Designing a minibinder against competence protein ComG

How do you grip a long helix whose surface mixes oily side chains with charged ones? A binder has to cover the greasy patches without stranding the charges beside them. Here the target is competence protein ComG from Exiguobacterium, possibly a single domain of it, and the binder is a helical protein of 91 residues. All structures and binding effects described here come from computation, not experiment.

Target sequence: MIVVTWILGASLFWYTDIERSTERLSRDILAIRFEAHLLVAKANCKAKAAVITRPTGTVSCRPLGSGTTEVEIRLVTGERHKEVIYFDE

Starting binder: SELEEKLDELEAADDEGVPEIDEKTLDKVDKDLDKTEKSNNSMAAAVASSGPGAAILKKALDKMYKKNSKLLKRARRILRRMRRKLAKKNQ

Co-folded model of the target and the binder:
Amino acid sequence: MIVVTWILGASLFWYTDIERSTERLSRDILAIRFEAHLLVAKANCKAKAAVITRPTGTVSCRPLGSGTTEVEIRLVTGERHKEVIYFDE
Amino acid sequence: SELEEKLDELEAADDEGVPEIDEKTLDKVDKDLDKTEKSNNSMAAAVASSGPGAAILKKALDKMYKKNSKLLKRARRILRRMRRKLAKKNQ
Repeated sequence: MIVVTWILGASLFWYTDIERSTERLSRDILAIRFEAHLLVAKANCKAKAAVITRPTGTVSCRPLGSGTTEVEIRLVTGERHKEVIYFDE
Repeated sequence: SELEEKLDELEAADDEGVPEIDEKTLDKVDKDLDKTEKSNNSMAAAVASSGPGAAILKKALDKMYKKNSKLLKRARRILRRMRRKLAKKNQ
């Protein structure tokens, strides 16, 4: 009884801890995917409207004025991110 | 599997050509990999020291440990490749 209860309790704790850790890794990977597309925007969208299509997602740039551009990233897996970036000058 | 699918997506993004990913982002992923590896190793140590009993459960946990260890090694390999590309561009 005591040994089985101990092992069951420890396994539940371990499973929860691993699940939380892998969810964190999944969010980190998602952040890398967004960063990669944001860098594409920074290279291609200085003060102009553009839509750039990649196999892994799309980058949409909409100029706002004063050297700023709204970037929307839509990953092929459905995740979306919006950010305003500033171009020097 | 969910982690494996995410690693497939990361590898696909890296294969497309990696723009200059912020090194701080890669550092955060490495840190989170270390935490996950520590958790995985803690379970294996607890199972190894728990004595007899619940053999079927312990076998299943060992199988999960081995699977997770393999995925963590793959993740580090992908990140190492990404860091090499970043370092090469800075030369």

Each candidate is built from, and compared with, the current lead, initially the starting binder. Swaps always refer to binder residues.

1. p.Glu9Ile + p.Asp32Leu replaces acids that form salt bridges: Glu9 in the first helix with target Arg33, and Asp32 in the second with target Arg24. Modelled with the target, the variant is seemingly a much weaker binder. It has no reliable placement. Leaving the arginines without these partners could be the cause, though the swaps cannot be judged separately.

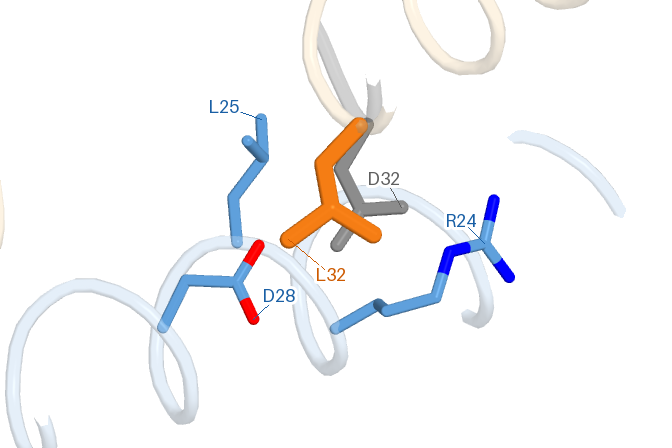
p.Asp32Leu, overlaid on the earlier design's pose near target Arg24, Leu25 and Asp28, with the old side chain gray, the new one orange and target residues blue. In every panel, a dashed line is a polar contact in that particular model; only those that persist from model to model count as bonds in the text.

2. p.Leu7Trp + p.Leu61Val changes a first-helix leucine that grazes target Ile29 and a third-helix leucine resting against target Ser11 and Trp14. Predicted affinity falls sharply. No dependable complex emerges, so crowding by tryptophan and lost reach with valine are only guesses.

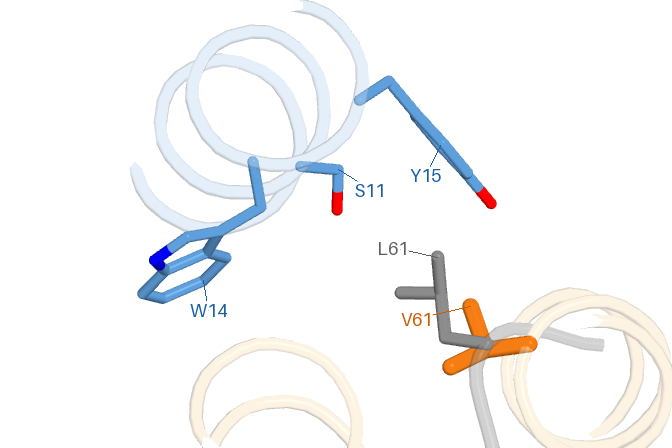
p.Leu61Val beside target Ser11, Trp14 and Tyr15.

3. p.Lys6Phe + p.Val18Gly alters first-helix Lys6, which touches target Ser26 near the like-charged Arg33, and loop residue Val18, which has no stable target contact. In this model, the pair appears to leave the binder worse at binding. Its position is uncertain; either a poorly fitting ring or a floppier loop might be responsible.

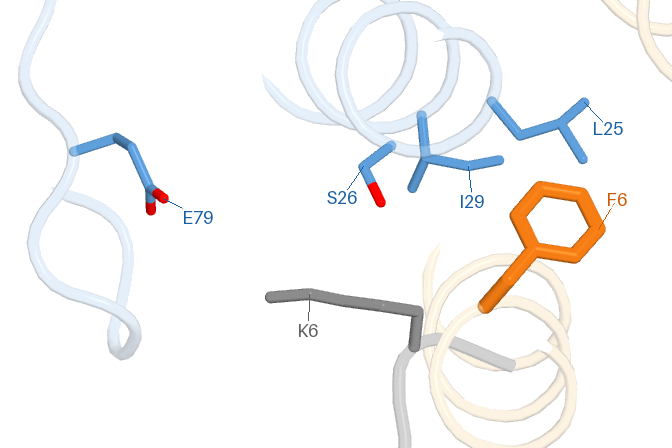
p.Lys6Phe among target Leu25, Ser26, Ile29 and Glu79.

4. p.Leu3Phe + p.Ser42Lys enlarges Leu3, which meets target Leu25 from the first helix, and Ser42, which makes no lasting contact from the second. The modelled variant is seemingly a stronger binder and becomes the current lead. Phe3 spans target Thr22 and Leu25, while Lys42 lies against target Trp14. Both plausibly cover more surface, and either could supply the gain.

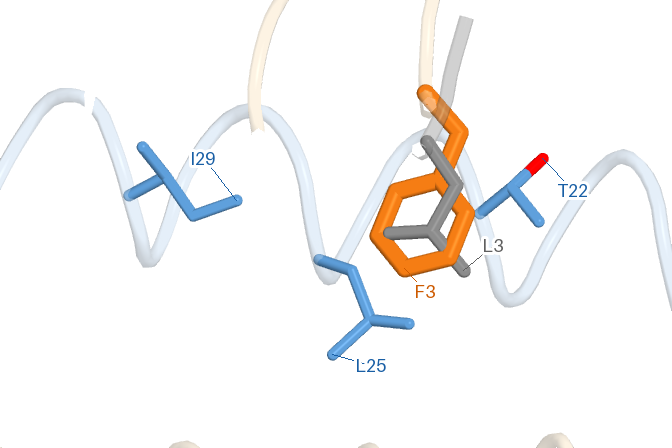
p.Leu3Phe with target Thr22, Leu25 and Ile29.

5. p.Ile21Leu reshapes a loop side chain nestled against target Ile32, Glu35 and Ala36. As a result, predicted affinity decreases. Leucine keeps the same neighbours, so the contacts offer no explanation, though isoleucine's branching near the backbone may suit the loop better.

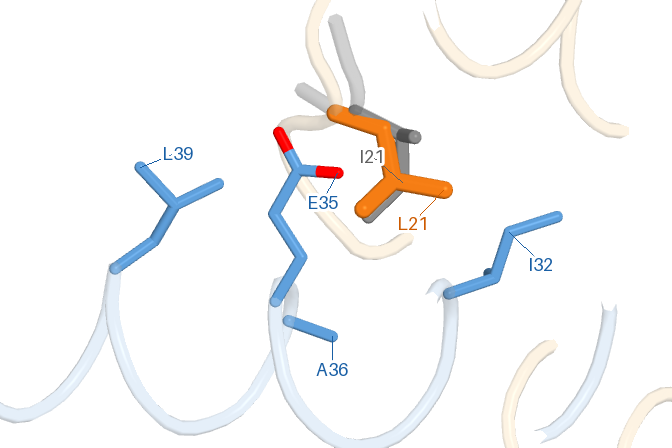
p.Ile21Leu near target Ile32, Glu35, Ala36 and Leu39.

6. p.Asp22Glu + p.Lys42Phe changes loop residue Asp22, which has a backbone hydrogen bond with target Glu35, and Lys42, the neighbour of target Trp14. The model suggests poorer binding. Both interactions persist, but Glu22 now presses against the like-charged Glu35, and binder Lys6 loses a salt bridge to target Glu79. Either change might contribute.

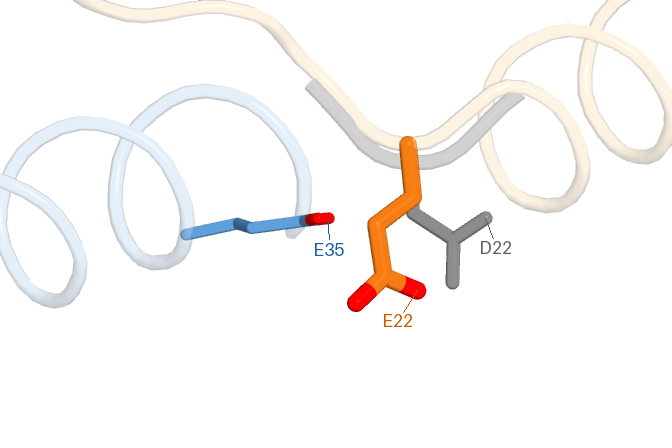
p.Asp22Glu next to target Glu35.

7. p.Ile21Lys puts a charge in place of the isoleucine touching target Ile32, Glu35 and Ala36. The modelled variant looks like a far weaker binder, with no trustworthy pose. Although Glu35 offers an opposite charge, this spot probably favors a compact hydrophobic group.

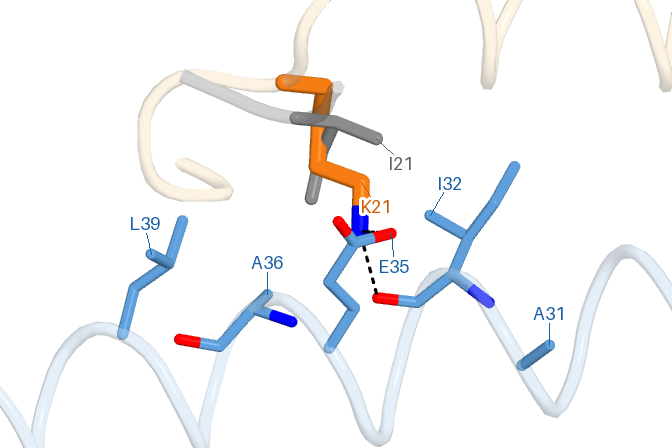
p.Ile21Lys amid target Ala31, Ile32, Glu35, Ala36 and Leu39.

8. p.Asn68His replaces a third-helix residue that only brushes target Ile18. Computed affinity drops. Histidine makes fuller contact with Ile18, but binder Lys42 leaves target Trp14, so the new contact may come at the expense of a more useful one.

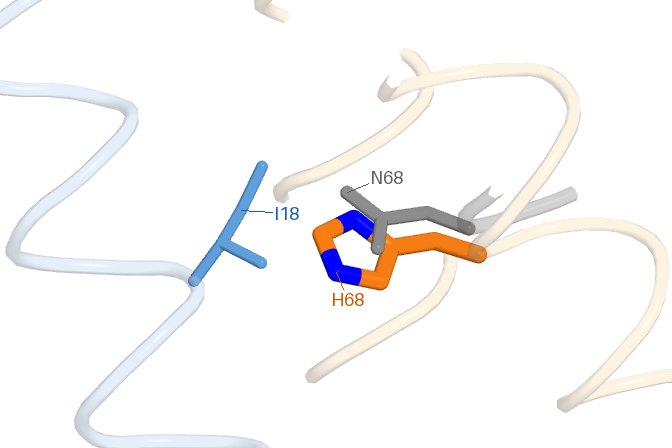
p.Asn68His beside target Ile18.

9. p.Glu9Phe + p.Ser49Gly removes the acid that pairs with target Arg33 and touches Thr77, along with a second-helix serine lacking any regular target contact. In this model, the binder appears much worse off, and its placement is unreliable. Both hydrophobic replacements of Glu9 accompany large losses, hinting that its polarity matters, although glycine could also loosen the helix.

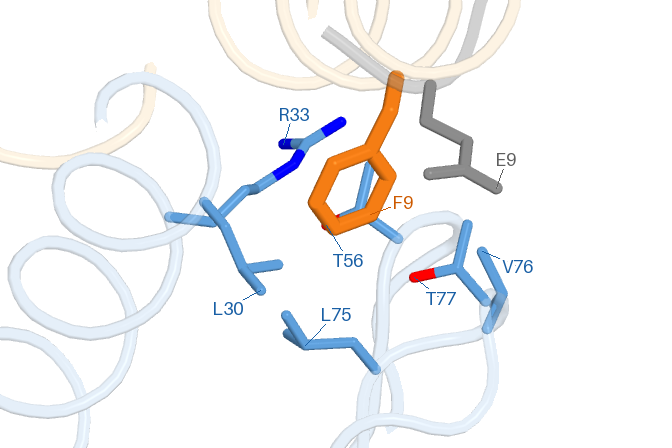
p.Glu9Phe near target Leu30, Arg33, Thr56 and Thr77.

10. p.Lys6Val shortens the lysine that lies along target Ser26 and Ile29, near Arg33, and pairs with Glu79. The modelled variant is seemingly a weaker binder. Valine still touches Ser26 and Ile29 and escapes the repulsion from Arg33, but forfeits the salt bridge. Having no polar tip may be what costs it.

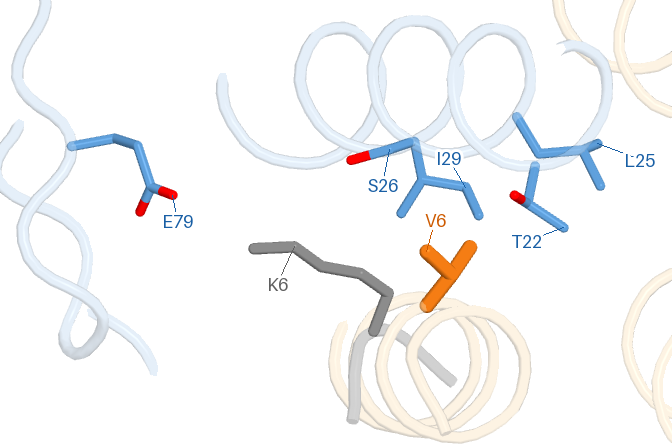
p.Lys6Val with target Ser26, Ile29 and Glu79.

11. p.Lys6Gln + p.Glu20Asp neutralizes that same lysine between target Arg33 and Glu79, and shortens a loop acid that skims target Leu39. Predicted affinity rises greatly, making this the current lead. Gln6 keeps the Ser26 and Ile29 contacts and hydrogen-bonds to Arg33, while Asp20 stays peripheral. Turning repulsion into a hydrogen bond is the likelier explanation, though neither swap is tested alone. The gain comes despite binder Glu9 losing its salt bridge.

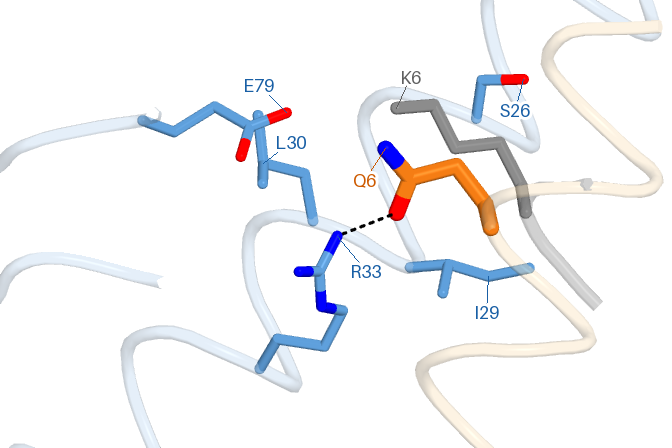
p.Lys6Gln among target Ser26, Ile29, Arg33 and Glu79.

12. p.Ala13Leu extends a small first-helix residue that scarcely reaches target Thr56. In this model, it appears to leave the binder better at binding, and it is carried forward. Leu13 contacts target Arg33, Ala36 and Thr56, and binder Glu9 regains its salt bridge. Leucine probably fills spare room between the target's helix and a neighbouring loop.

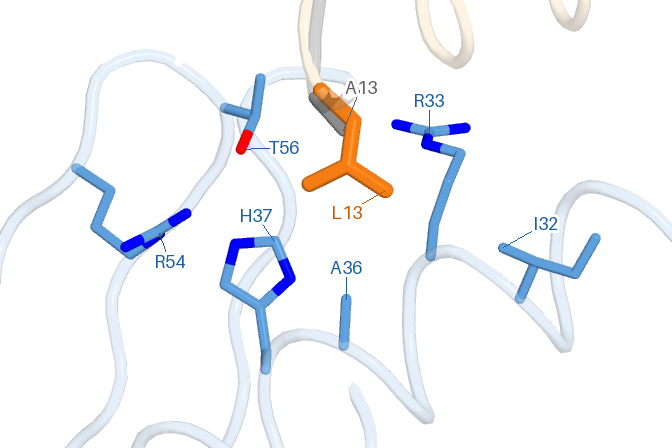
p.Ala13Leu surrounded by target Arg33, Ala36, His37 and Thr56.

13. p.Val29Lys changes a second-helix valine in light contact with target Leu25, Asp28 and Ile32. The modelled variant seems a weaker binder. Lys29 pairs with Asp28 and touches Ile32, but the binder loses its Glu9 salt bridge and the backbone hydrogen bond from Asp22 to target Glu35. The new ion pair apparently fails to offset these disturbances.

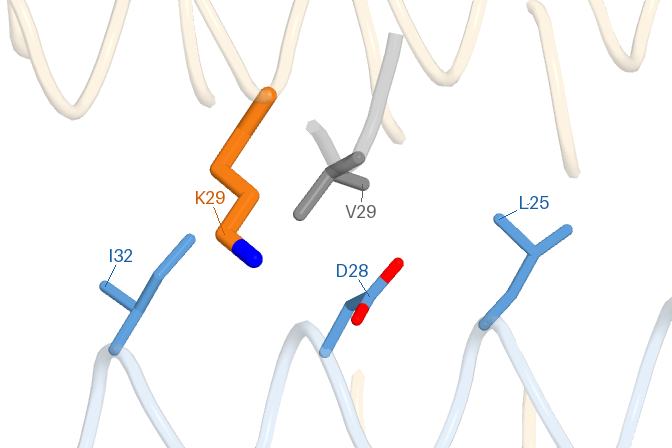
p.Val29Lys near target Leu25, Asp28 and Ile32.

14. p.Gln6Trp + p.Ser50Gly replaces the glutamine bonded to target Arg33 and a second-helix serine touching target Ile7. Computed affinity decreases steeply. Trp6 still meets Ser26 and Ile29 but lacks the hydrogen bond, and Gly50 hardly reaches Ile7. Binder Glu2 and Phe3 also lose contacts, suggesting that the ring displaces the start of the first helix.

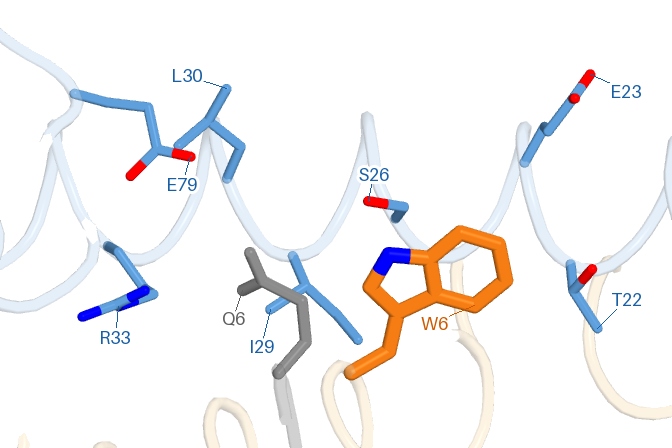
p.Gln6Trp with target Ser26, Ile29, Leu30 and Arg33.

15. p.Glu2Tyr + p.Met43Tyr changes first-helix Glu2, against target Ser26, and second-helix Met43, against target Trp14 and Ile18. In this model, binding appears about the same, and the current lead stays. Tyr2 keeps Ser26, while Tyr43 keeps Trp14 and trades Ile18 for Asp17. The binder's third helix gains contact with Trp14 as Lys42 loses it, so the changes may cancel.

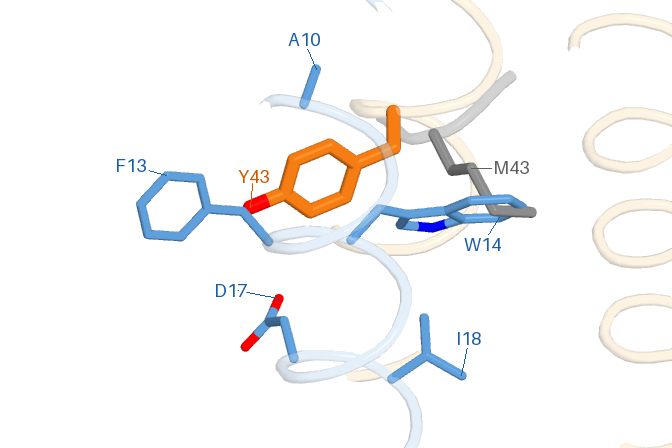
p.Met43Tyr beside target Trp14, Asp17 and Ile18.

16. p.Leu7Ala + p.Ile21Tyr swaps Leu7, now settled against target Ile29, and Ile21, against target Ala36. The modelled variant is seemingly a weaker binder. Tyr21 touches Ile32 as well as Ala36, but Ala7 retains little contact with Ile29. Lost hydrophobic cover or an awkward ring in the loop could account for it.

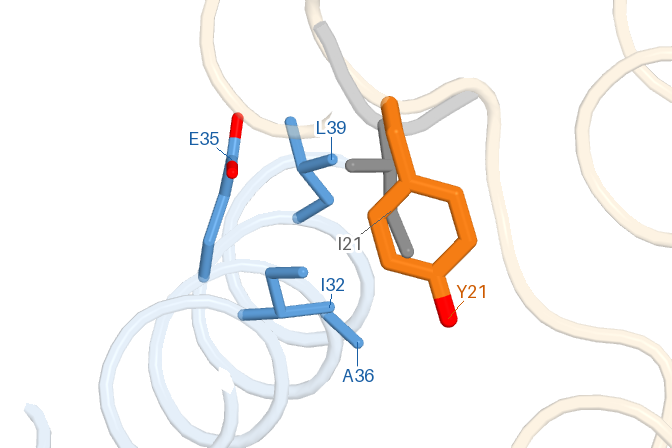
p.Ile21Tyr near target Ile32, Glu35, Ala36 and Leu39.

17. p.Thr36Leu enlarges a second-helix residue touching target Ser21 and Leu25. Predicted affinity holds, and the swap is not kept. Leucine additionally reaches target Ile18 and Thr22; the contacts do not reveal why that brings no benefit.

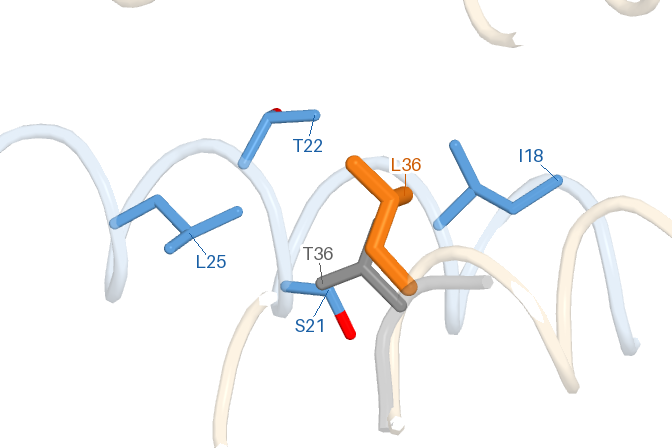
p.Thr36Leu with target Ile18, Ser21, Thr22 and Leu25.

18. p.Gln6Leu + p.Lys42Ser replaces the hydrogen-bond partner of target Arg33 and the lysine lying against target Trp14. In this model, the pair appears to leave the binder far worse at binding. Leu6 touches Thr22, Ser26 and Ile29 without bonding to Arg33, Ser42 only grazes Trp14, and binder Phe3 loses its backbone hydrogen bond to target Ser26. Both swaps may share the blame.

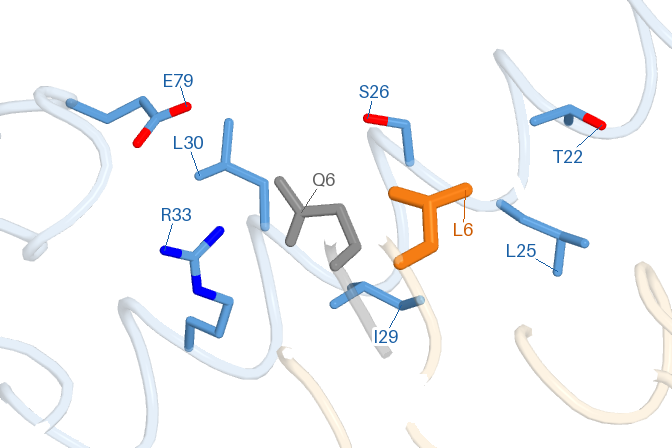
p.Gln6Leu among target Thr22, Ser26, Ile29 and Arg33.

The best design overall is candidate 12, carrying p.Leu3Phe + p.Lys6Gln + p.Ala13Leu + p.Glu20Asp + p.Ser42Lys. Its interface is modelled with confidence, and it is predicted to bind far better than the starting binder.

Final binder: SEFEEQLDELEALDDEGVPDIDEKTLDKVDKDLDKTEKSNNKMAAAVASSGPGAAILKKALDKMYKKNSKLLKRARRILRRMRRKLAKKNQ

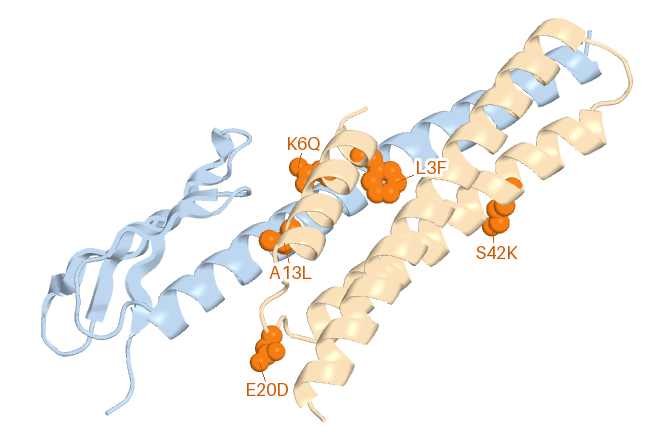
The whole final complex, with the target pale blue, the binder pale orange and side chains that differ from the start as orange spheres.

So what does this target want? The predictions favor hydrophobic cover along its helix: binder Phe3, Leu7 and Leu10 around target Ile29, Leu13 between Arg33, Ala36 and Thr56, and isoleucine at position 21 against Ala36. Long side chains at binder positions 42 and 43 cover target Trp14. Of the swaps retained, only p.Ala13Leu shows its benefit in isolation.

Beside that cover, the predictions favor polar partners: neutral Gln6 and acidic Glu9 for target Arg33. The final model also pairs binder Asp32 with target Arg24, Glu16 with Arg54, and Lys28 with Asp28, though these pairs are not tested individually.

The predictions discourage lysine at binder positions 21 and 29, even leucine at 21, and histidine at 68. Hydrophobic replacements at 6 and 9 also fare poorly, albeit mostly alongside other swaps. Extra contact alone is not enough: the models favor additions that suit the local chemistry and leave the rest of the interface largely in place.